Substitutions in a nanobody designed against a Rhodobacterales DNA-binding protein

The starting design is a 114-residue nanobody (VHH) that sits against a DNA-binding protein from Rhodobacterales, using its three CDR loops and part of its framework.

Target sequence: MTAAATNLYLSVDQVALRYNVSKDSIWRWKRKGDFPAPVKLGGTTTRWRLADIEQWEVELACGFVASLSFEPDALMGR

Starting nanobody sequence: QVQLVESGGGLVQAEGSLRLSCLVSGDVDDDASMGWYRQAPGKQREFVARIFDGGLILYADSVRGRFTISKDNSKKTLYLQMGSLQPEDTAVYYCRLVDYRDYWGQGTQVTVSS

Modelled complex:
């Protein structure tokens, strides 16, 4: 089993879990221009860069991190 | 064409309460995210609260527990219930809506006297 010490890319499932919303919500936010765009790995696999997610969270100001009821390890894509 | 009109601002004493309203006009989906931002004189505009489609609600740390954001889709209105107001909350409050484009209202002044 390959060790996944740091998850630099998140699936839509992992992103949805991070915010405790449905996957459909993530796609709606992205479609509406209110969430970072994903990247294609290998031309077919859709993922979000964790760095882009974290920058988006910073741009929402400090209240985003303090107001969410999830652990930092959940943010890092456990 | 989307327009946002804020109302409900005014002068209030410390520890007082206000409710801001933001009326949305134009063709906007019910699942648009909306939020409140504020700008005090000489400062940058800062985040206050935001409501995303799908249940995520975020507050700036400075207002969490005192302010409540809510949305009434039937009235096309976003609300910000502000309680326990302090002089530091004095600012122009702006409504924001994201629906493929970024829309901002003209702002409503809130002044909290000590």

Residues are numbered sequentially along each chain, not by an antibody scheme. Structures and outcomes alike are computed predictions, and none has been checked by experiment.

The target offers a charged patch and a neighboring hydrophobic surface. At the charged patch, binder Asp29, Asp31 and Asp99 form salt bridges with target Lys32, while binder Asp53 pairs with target Arg28. Binder Ser33, Arg50 and Val98 meet target Asp34, and binder Tyr100 lies against target Arg31 and Lys32. On the hydrophobic side, binder Phe52 rests on target Trp29, Trp56 and Leu60, binder Leu56 on target Tyr19 and Trp29, and binder Phe47 on target Leu60 and Ala61.

Each variant is compared with its parent, the best design up to that point.

1. What happens with aspartate in place of Phe52 in the binder's CDR2? The variant ranks worse and is dropped. Phe52 lies against target Trp29, Asp34, Trp56 and Leu60, whereas the aspartate variant cannot be placed reliably. A small, charged side chain probably covers this surface poorly, and target Asp34 may repel it.

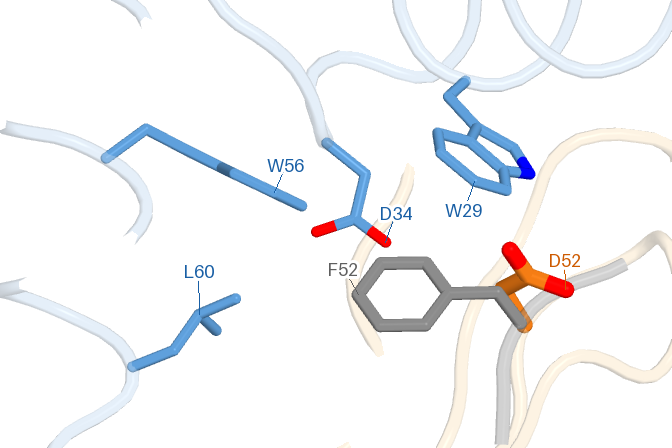
Aspartate in place of Phe52, laid onto the parent's pose, with the old side chain gray, the new one orange, and target Trp29, Asp34, Trp56 and Leu60 blue. Throughout, dashed lines are the polar contacts of just the one model drawn; some don't hold up in repeat predictions, and the text doesn't count them.

2. How does the binder fare with leucine in place of Phe52? Predicted binding is weaker, so phenylalanine stays. With the ring removed from beside the target's tryptophans, no dependable pose emerges. Leucine is also hydrophobic, which suggests that the site calls for the size or flat face of an aromatic ring.

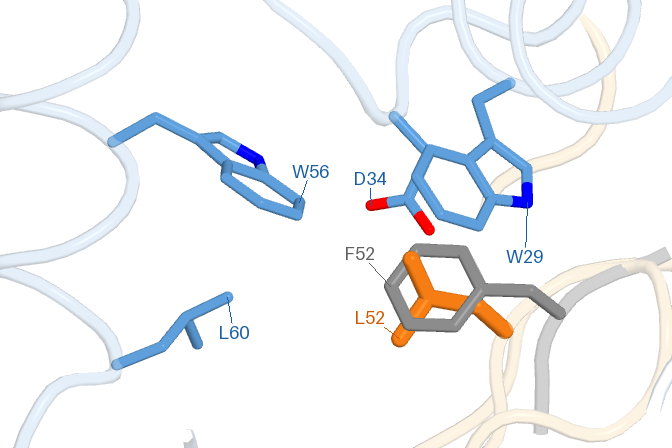
Leucine in place of Phe52, with target Trp29, Asp34, Trp56 and Leu60.

3. What comes of glutamine in place of Asp53 together with methionine in place of Gly54, both in CDR2? The pair ranks worse, and neither is kept. In the parent, Asp53 has a salt bridge to target Arg28 and a backbone hydrogen bond with target Trp29, while Gly54 grazes target Val21 and Ser25. The variant's placement is uncertain, and lost charge cannot be separated from added bulk as the cause.

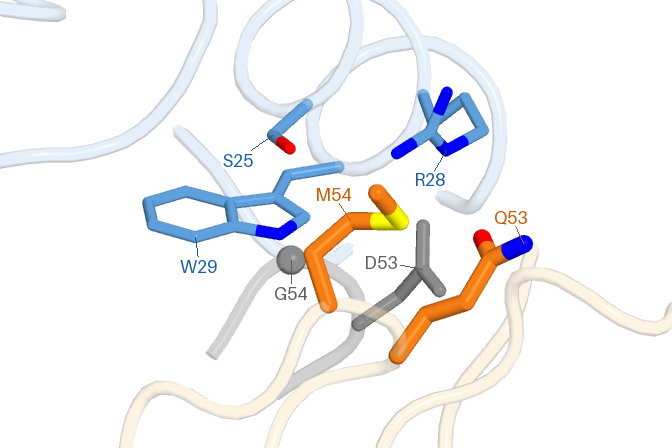
Glutamine and methionine in place of Asp53 and Gly54, on the parent's pose near target Ser25, Arg28 and Trp29.

4. What is the effect of glutamate in place of Leu56 in CDR2? Predicted binding is reduced, and the parent stands. Leucine rests against target Tyr19 and Trp29, but the variant has no trustworthy pose. Burying a carboxylate against these rings would probably cost hydration with little in return.

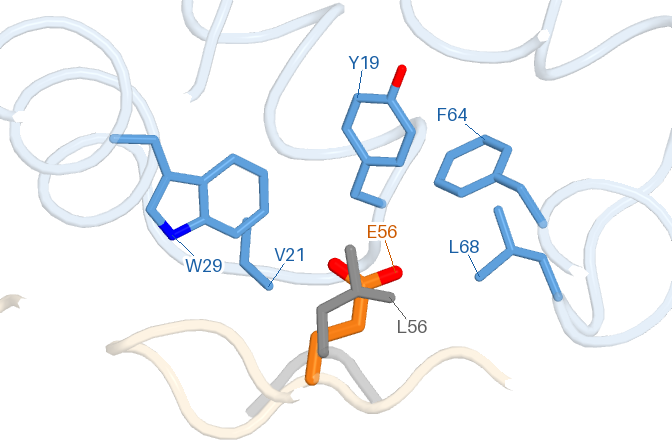
Glutamate in place of Leu56, on the parent's pose near target Tyr19, Val21 and Trp29.

5. How does phenylalanine in place of Tyr59 in CDR2 compare? Predicted binding is essentially unchanged, and tyrosine is retained. The pose shifts, but neither residue touches the target consistently, so the hydroxyl appears to matter little to the interface.

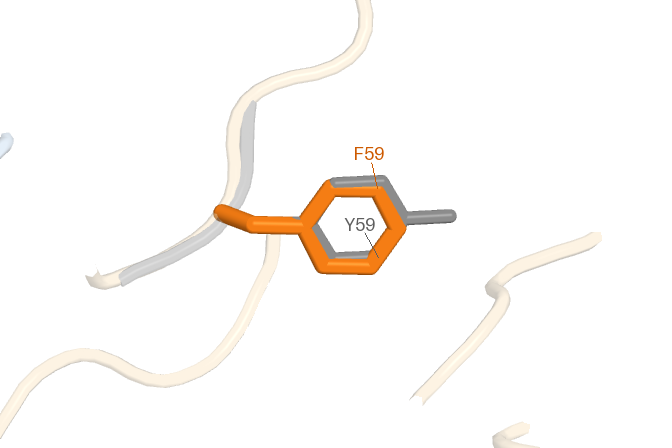
Phenylalanine in place of Tyr59, with the parent laid onto the new pose and no target residue near enough to draw.

6. What does tyrosine in place of Arg50 do in CDR2? The variant ranks about level with the parent and is not adopted. Arginine's salt bridge with target Asp34 gives way to a hydrogen bond and packing with the same residue. As the pose shifts, binder Tyr37 gains a hydrogen bond to the backbone of target Leu60, and binder Asp53 gains packing against target Arg28 and a salt bridge with target Lys32. These gains may offset the lost charge pair.

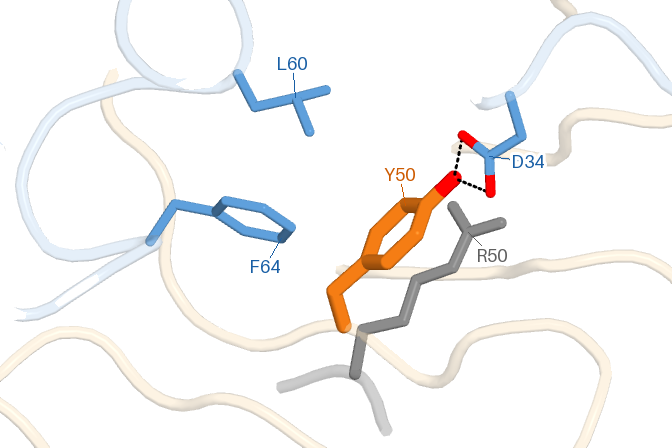
Tyrosine in place of Arg50, with target Asp34, Leu60 and Phe64.

7. What follows from asparagine in place of Tyr100 in CDR3? Predicted binding is about the same, so the parent remains. Asparagine preserves the hydrogen bond between its backbone and that of target Lys32, but loses the ring's packing against target Arg31 and Lys32. Binder Asp29 also stops packing against that lysine. The ring seems to bring little net benefit.

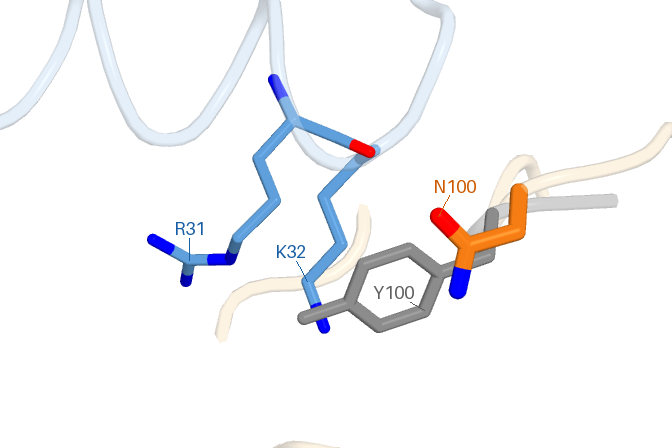
Asparagine in place of Tyr100 beside target Arg31 and Lys32, with the parent laid onto the new pose.

8. How does the binder respond to isoleucine in place of Gly54? It ranks worse, and glycine stays. Glycine only brushes target Val21 and Ser25, and the variant has no reliable placement. A branched side chain may crowd this spot or disfavor a loop shape that glycine allows.

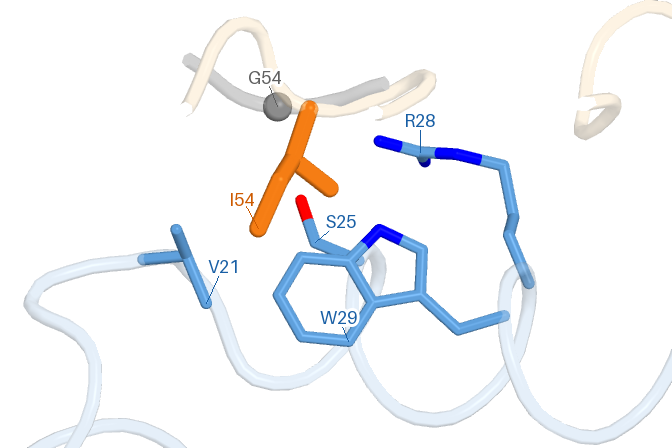
Isoleucine in place of Gly54, on the parent's pose near target Val21, Ser25, Arg28 and Trp29.

9. What about asparagine in place of the binder's Asp53? Predicted binding is weaker, and the substitution is set aside. Aspartate pairs with target Arg28, whereas the variant's contacts cannot be assigned with confidence. Because asparagine is similar in size but neutral, the result points to the negative charge as the useful feature.

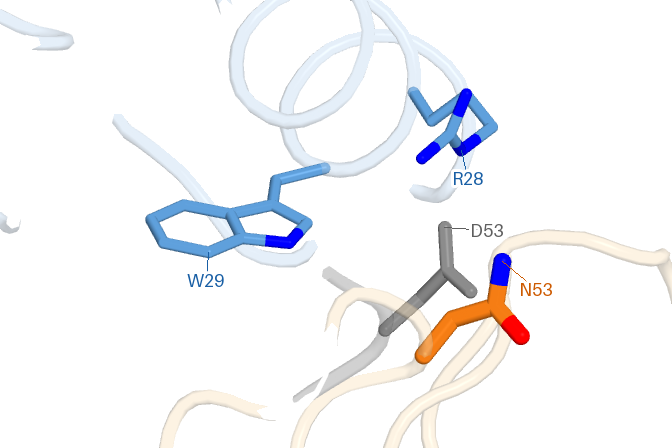
Asparagine in place of Asp53, on the parent's pose near target Arg28 and Trp29.

10. Where does glutamate in place of Asp29 in CDR1 rank? It ranks worse, leaving the parent as it is. Aspartate lies against target Lys32 and forms a salt bridge with it, while the variant yields no clear pose. The charge is conserved, so the extra length may be awkward, but the contacts do not settle the cause.

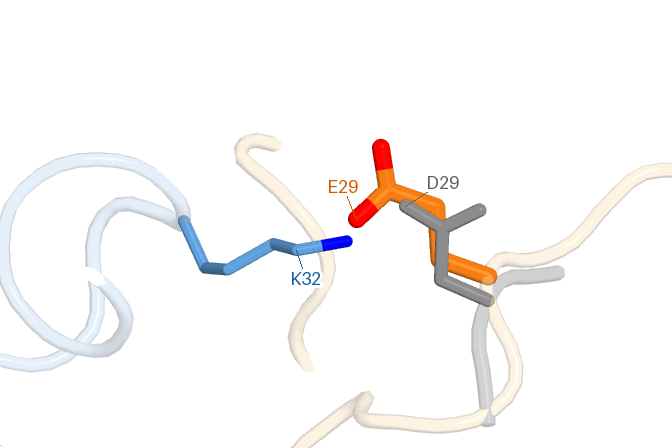
Glutamate in place of Asp29, on the parent's pose near target Lys32.

11. What results from lysine in place of the binder's Leu56? Predicted binding is reduced, and leucine is retained. Its packing against target Tyr19 and Trp29 gives way to an uncertain arrangement. Either sign of charge fares poorly here, suggesting that this surface prefers a nonpolar partner.

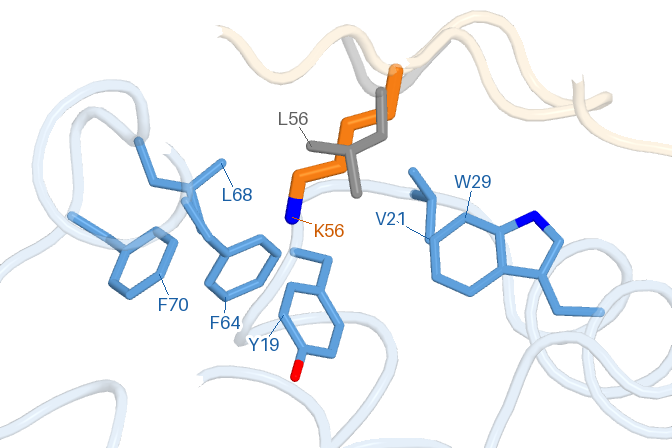
Lysine in place of Leu56, on the parent's pose near target Tyr19, Val21 and Trp29.

12. How does proline in place of the binder's Leu56 fare? This variant ranks worse and is discarded. It cannot be positioned with confidence. Although nonpolar, proline may lack leucine's reach toward target Tyr19 and Trp29, and its constrained backbone could distort CDR2.

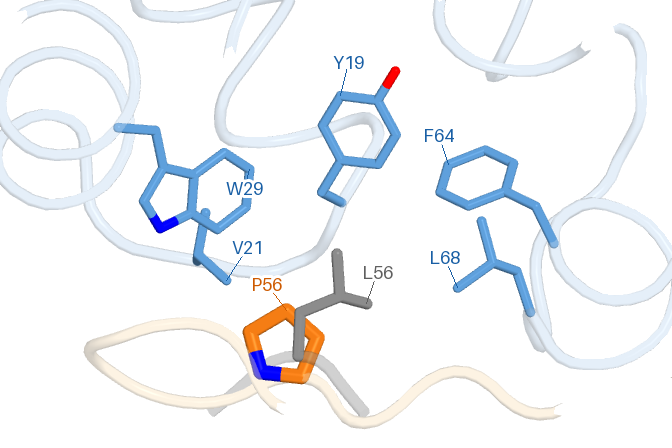
Proline in place of Leu56, on the parent's pose near target Tyr19, Val21 and Trp29.

13. What happens when CDR2 carries valine in place of Phe52 and methionine in place of Leu58? Predicted binding is weaker, and neither goes forward. In the parent, Phe52 covers hydrophobic target surface while Leu58 just reaches target Leu60; the variant's pose is unresolved. Loss of the ring is a plausible cause given variants 1 and 2, but methionine's share is unknown.

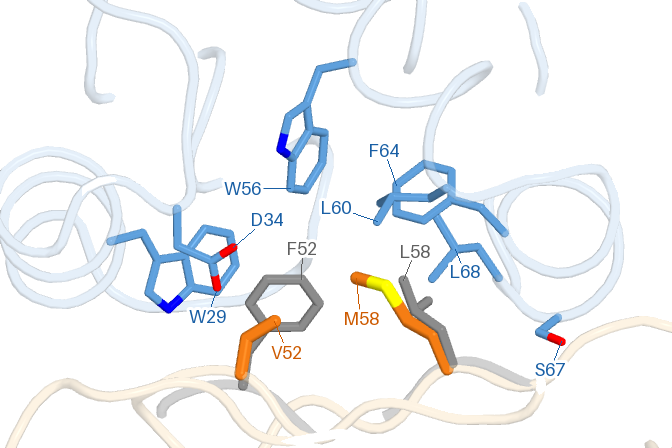
Valine and methionine in place of Phe52 and Leu58, on the parent's pose near target Trp29, Asp34, Trp56 and Leu60.

14. What happens when the binder carries histidine in place of Asp29 and tryptophan in place of Phe52? The variant ranks better and becomes the parent. His29 gives up the packing and salt bridge with target Lys32 and finds no consistent partner. Trp52 still lies against target Trp29, Trp56 and Leu60, and trades packing against target Asp34 for a hydrogen bond to its backbone. The pose shifts and brings in more framework: binder Tyr37 meets target Val65, binder Glu46 meets target Gly63, and the backbone of binder Phe47 hydrogen-bonds to that of Gly63. Binder Tyr100 loses its backbone hydrogen bond with target Lys32. Tryptophan's broader ring and NH donor plausibly suit the site, but neither substitution can be credited alone.

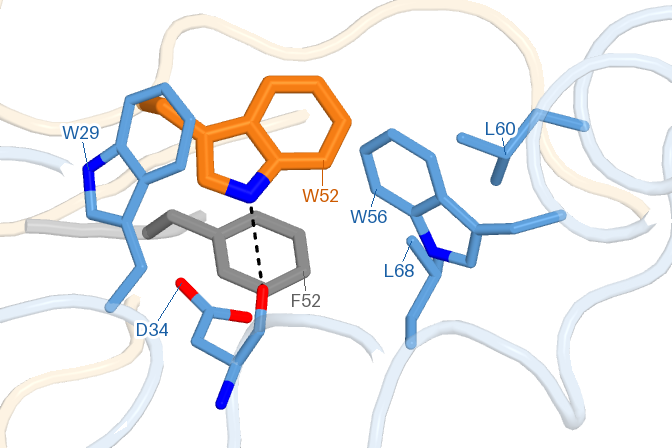
Tryptophan in place of Phe52, with target Trp29, Asp34, Trp56, Leu60 and Leu68.

15. What does asparagine in place of Tyr100 do in this parent? Predicted binding is improved, and Asn100 is carried forward with His29 and Trp52. Tyrosine leans on target Lys32, whereas asparagine has no persistent contact in this variant, so the contacts do not explain the gain. The same substitution is neutral in variant 7, indicating that its effect depends on the surrounding design.

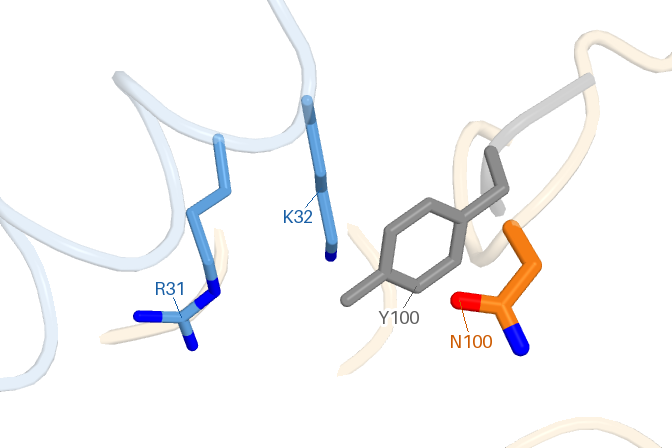
Asparagine in place of Tyr100, with target Arg31 and Lys32.

16. How does the current parent respond to tyrosine in place of Arg50? It ranks far worse, so arginine stays. The salt bridge to target Asp34 is removed, and no credible pose is found. The compensating shift seen in variant 6 may be unavailable with His29, Trp52 and Asn100 in the binder.

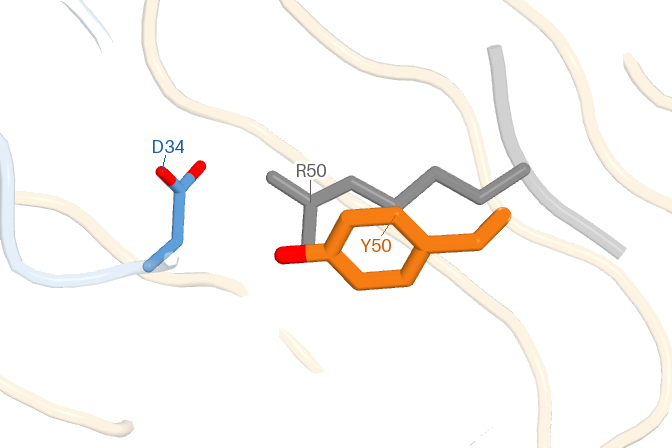
Tyrosine in place of Arg50, with target Asp34.

17. What is the effect of glutamate in place of the binder's Gly54? Predicted binding is much weaker, and glycine is kept. Glycine skims target Val21, Ser25 and Arg28, while the variant's position is in doubt. The nearby arginine might seem a partner for glutamate, but the result, like that for isoleucine, suggests too little room or a need for glycine's flexibility.

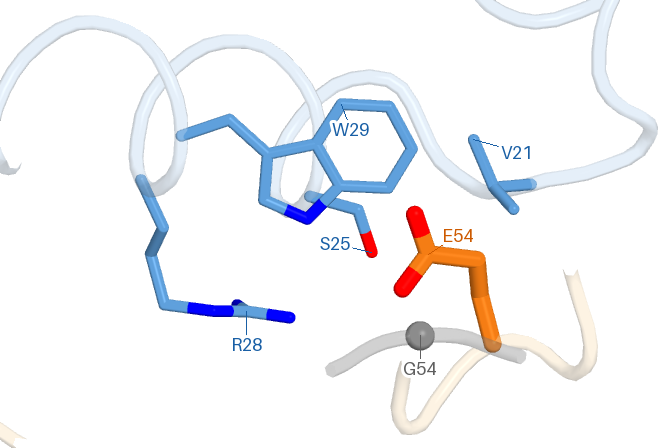
Glutamate in place of Gly54, on the parent's pose near target Val21, Ser25, Arg28 and Trp29.

18. What comes of threonine in place of Arg96 in CDR3? Predicted binding is stronger, and this variant takes over as parent. Arginine makes only glancing contact with target Val65, Ala66 and Leu68, whereas threonine settles against Leu68. Binder Asp31 gains packing against target Arg28 and salt bridges with it and target Lys32. Meanwhile binder Trp52 loses its packing with target Leu60, and binder Asp53 loses a salt bridge with target Lys32. A short, uncharged side chain probably fits this nonpolar target loop better than a long, charged one.

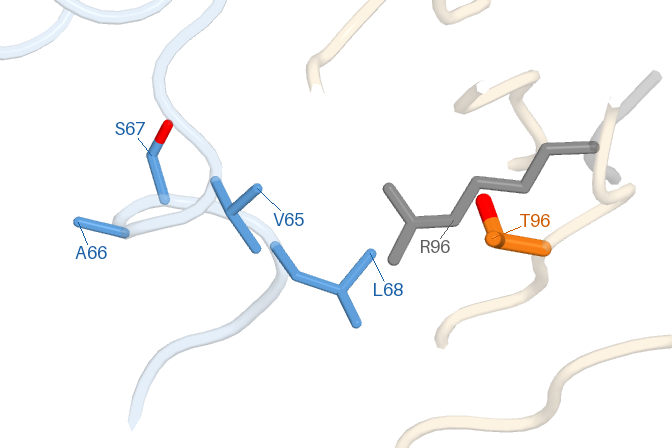
Threonine in place of Arg96, with target Val65, Ala66, Ser67 and Leu68.

19. Where does valine in place of the binder's Trp52 rank? It ranks far worse, and tryptophan remains. Trp52 lies against target Trp29 and Trp56 and hydrogen-bonds to the backbone of target Asp34, but the variant has no dependable placement. Valine's side chain offers neither a broad face nor a hydrogen bond donor, which likely accounts for the drop.

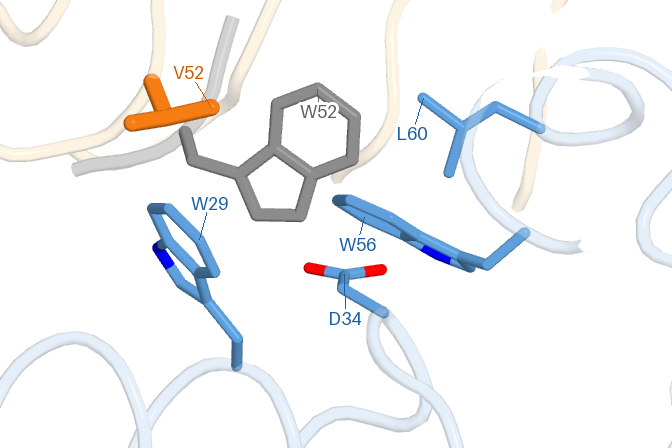
Valine in place of Trp52, with target Trp29, Asp34, Trp56 and Leu60.

The best design overall is variant 18, carrying His29, Trp52, Thr96 and Asn100. It ranks far better than the starting design, and its interface is predicted with confidence.

Final nanobody sequence: QVQLVESGGGLVQAEGSLRLSCLVSGDVHDDASMGWYRQAPGKQREFVARIWDGGLILYADSVRGRFTISKDNSKKTLYLQMGSLQPEDTAVYYCTLVDNRDYWGQGTQVTVSS

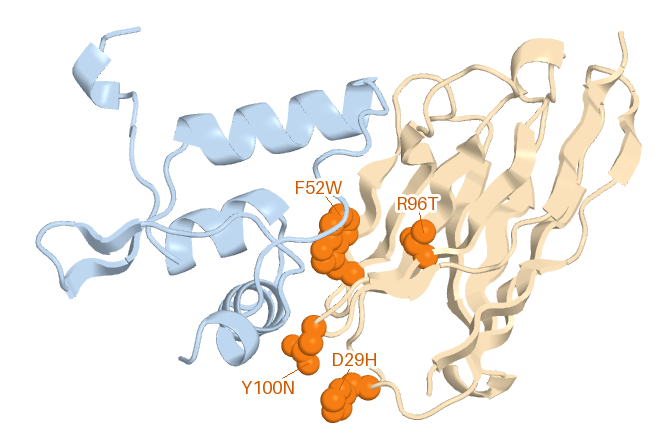
The whole final complex, with the target pale blue, the binder pale orange and the side chains that differ from the start as orange spheres.

Against this target, the predictions favor a large aromatic residue at binder position 52, facing target Trp29 and Trp56. The best design uses tryptophan, though its benefit is not separated from that of His29. They also favor glycine at binder position 54 and nonpolar leucine at 56, against target Tyr19 and Trp29.

At the charged patch, the favored design supplies opposite charges: binder Asp53 for target Arg28, binder Asp99 for target Lys32, binder Asp31 for both, and binder Arg50 for target Asp34. Binder position 100 needs no ring. In the final complex, its asparagine shares a backbone hydrogen bond with target Lys32 and touches target Pro72.

Along the target's loop, the predictions prefer compact, neutral threonine to arginine at binder position 96, where it joins binder Tyr37, Val98, Asp102 and Trp104 around target Leu68. Binder Phe47 and Asp61 add backbone hydrogen bonds with target Gly63 and Ala61, respectively, although no variant tests them.

In the binder, the predictions argue against smaller, nonaromatic residues at 52, loss of charge at 53, bulk at 54, charge or proline at 56, and glutamate at 29. They also favor rechecking neutral substitutions whenever the parent changes, since in later parents asparagine at 100 ranks better and tyrosine at 50 far worse.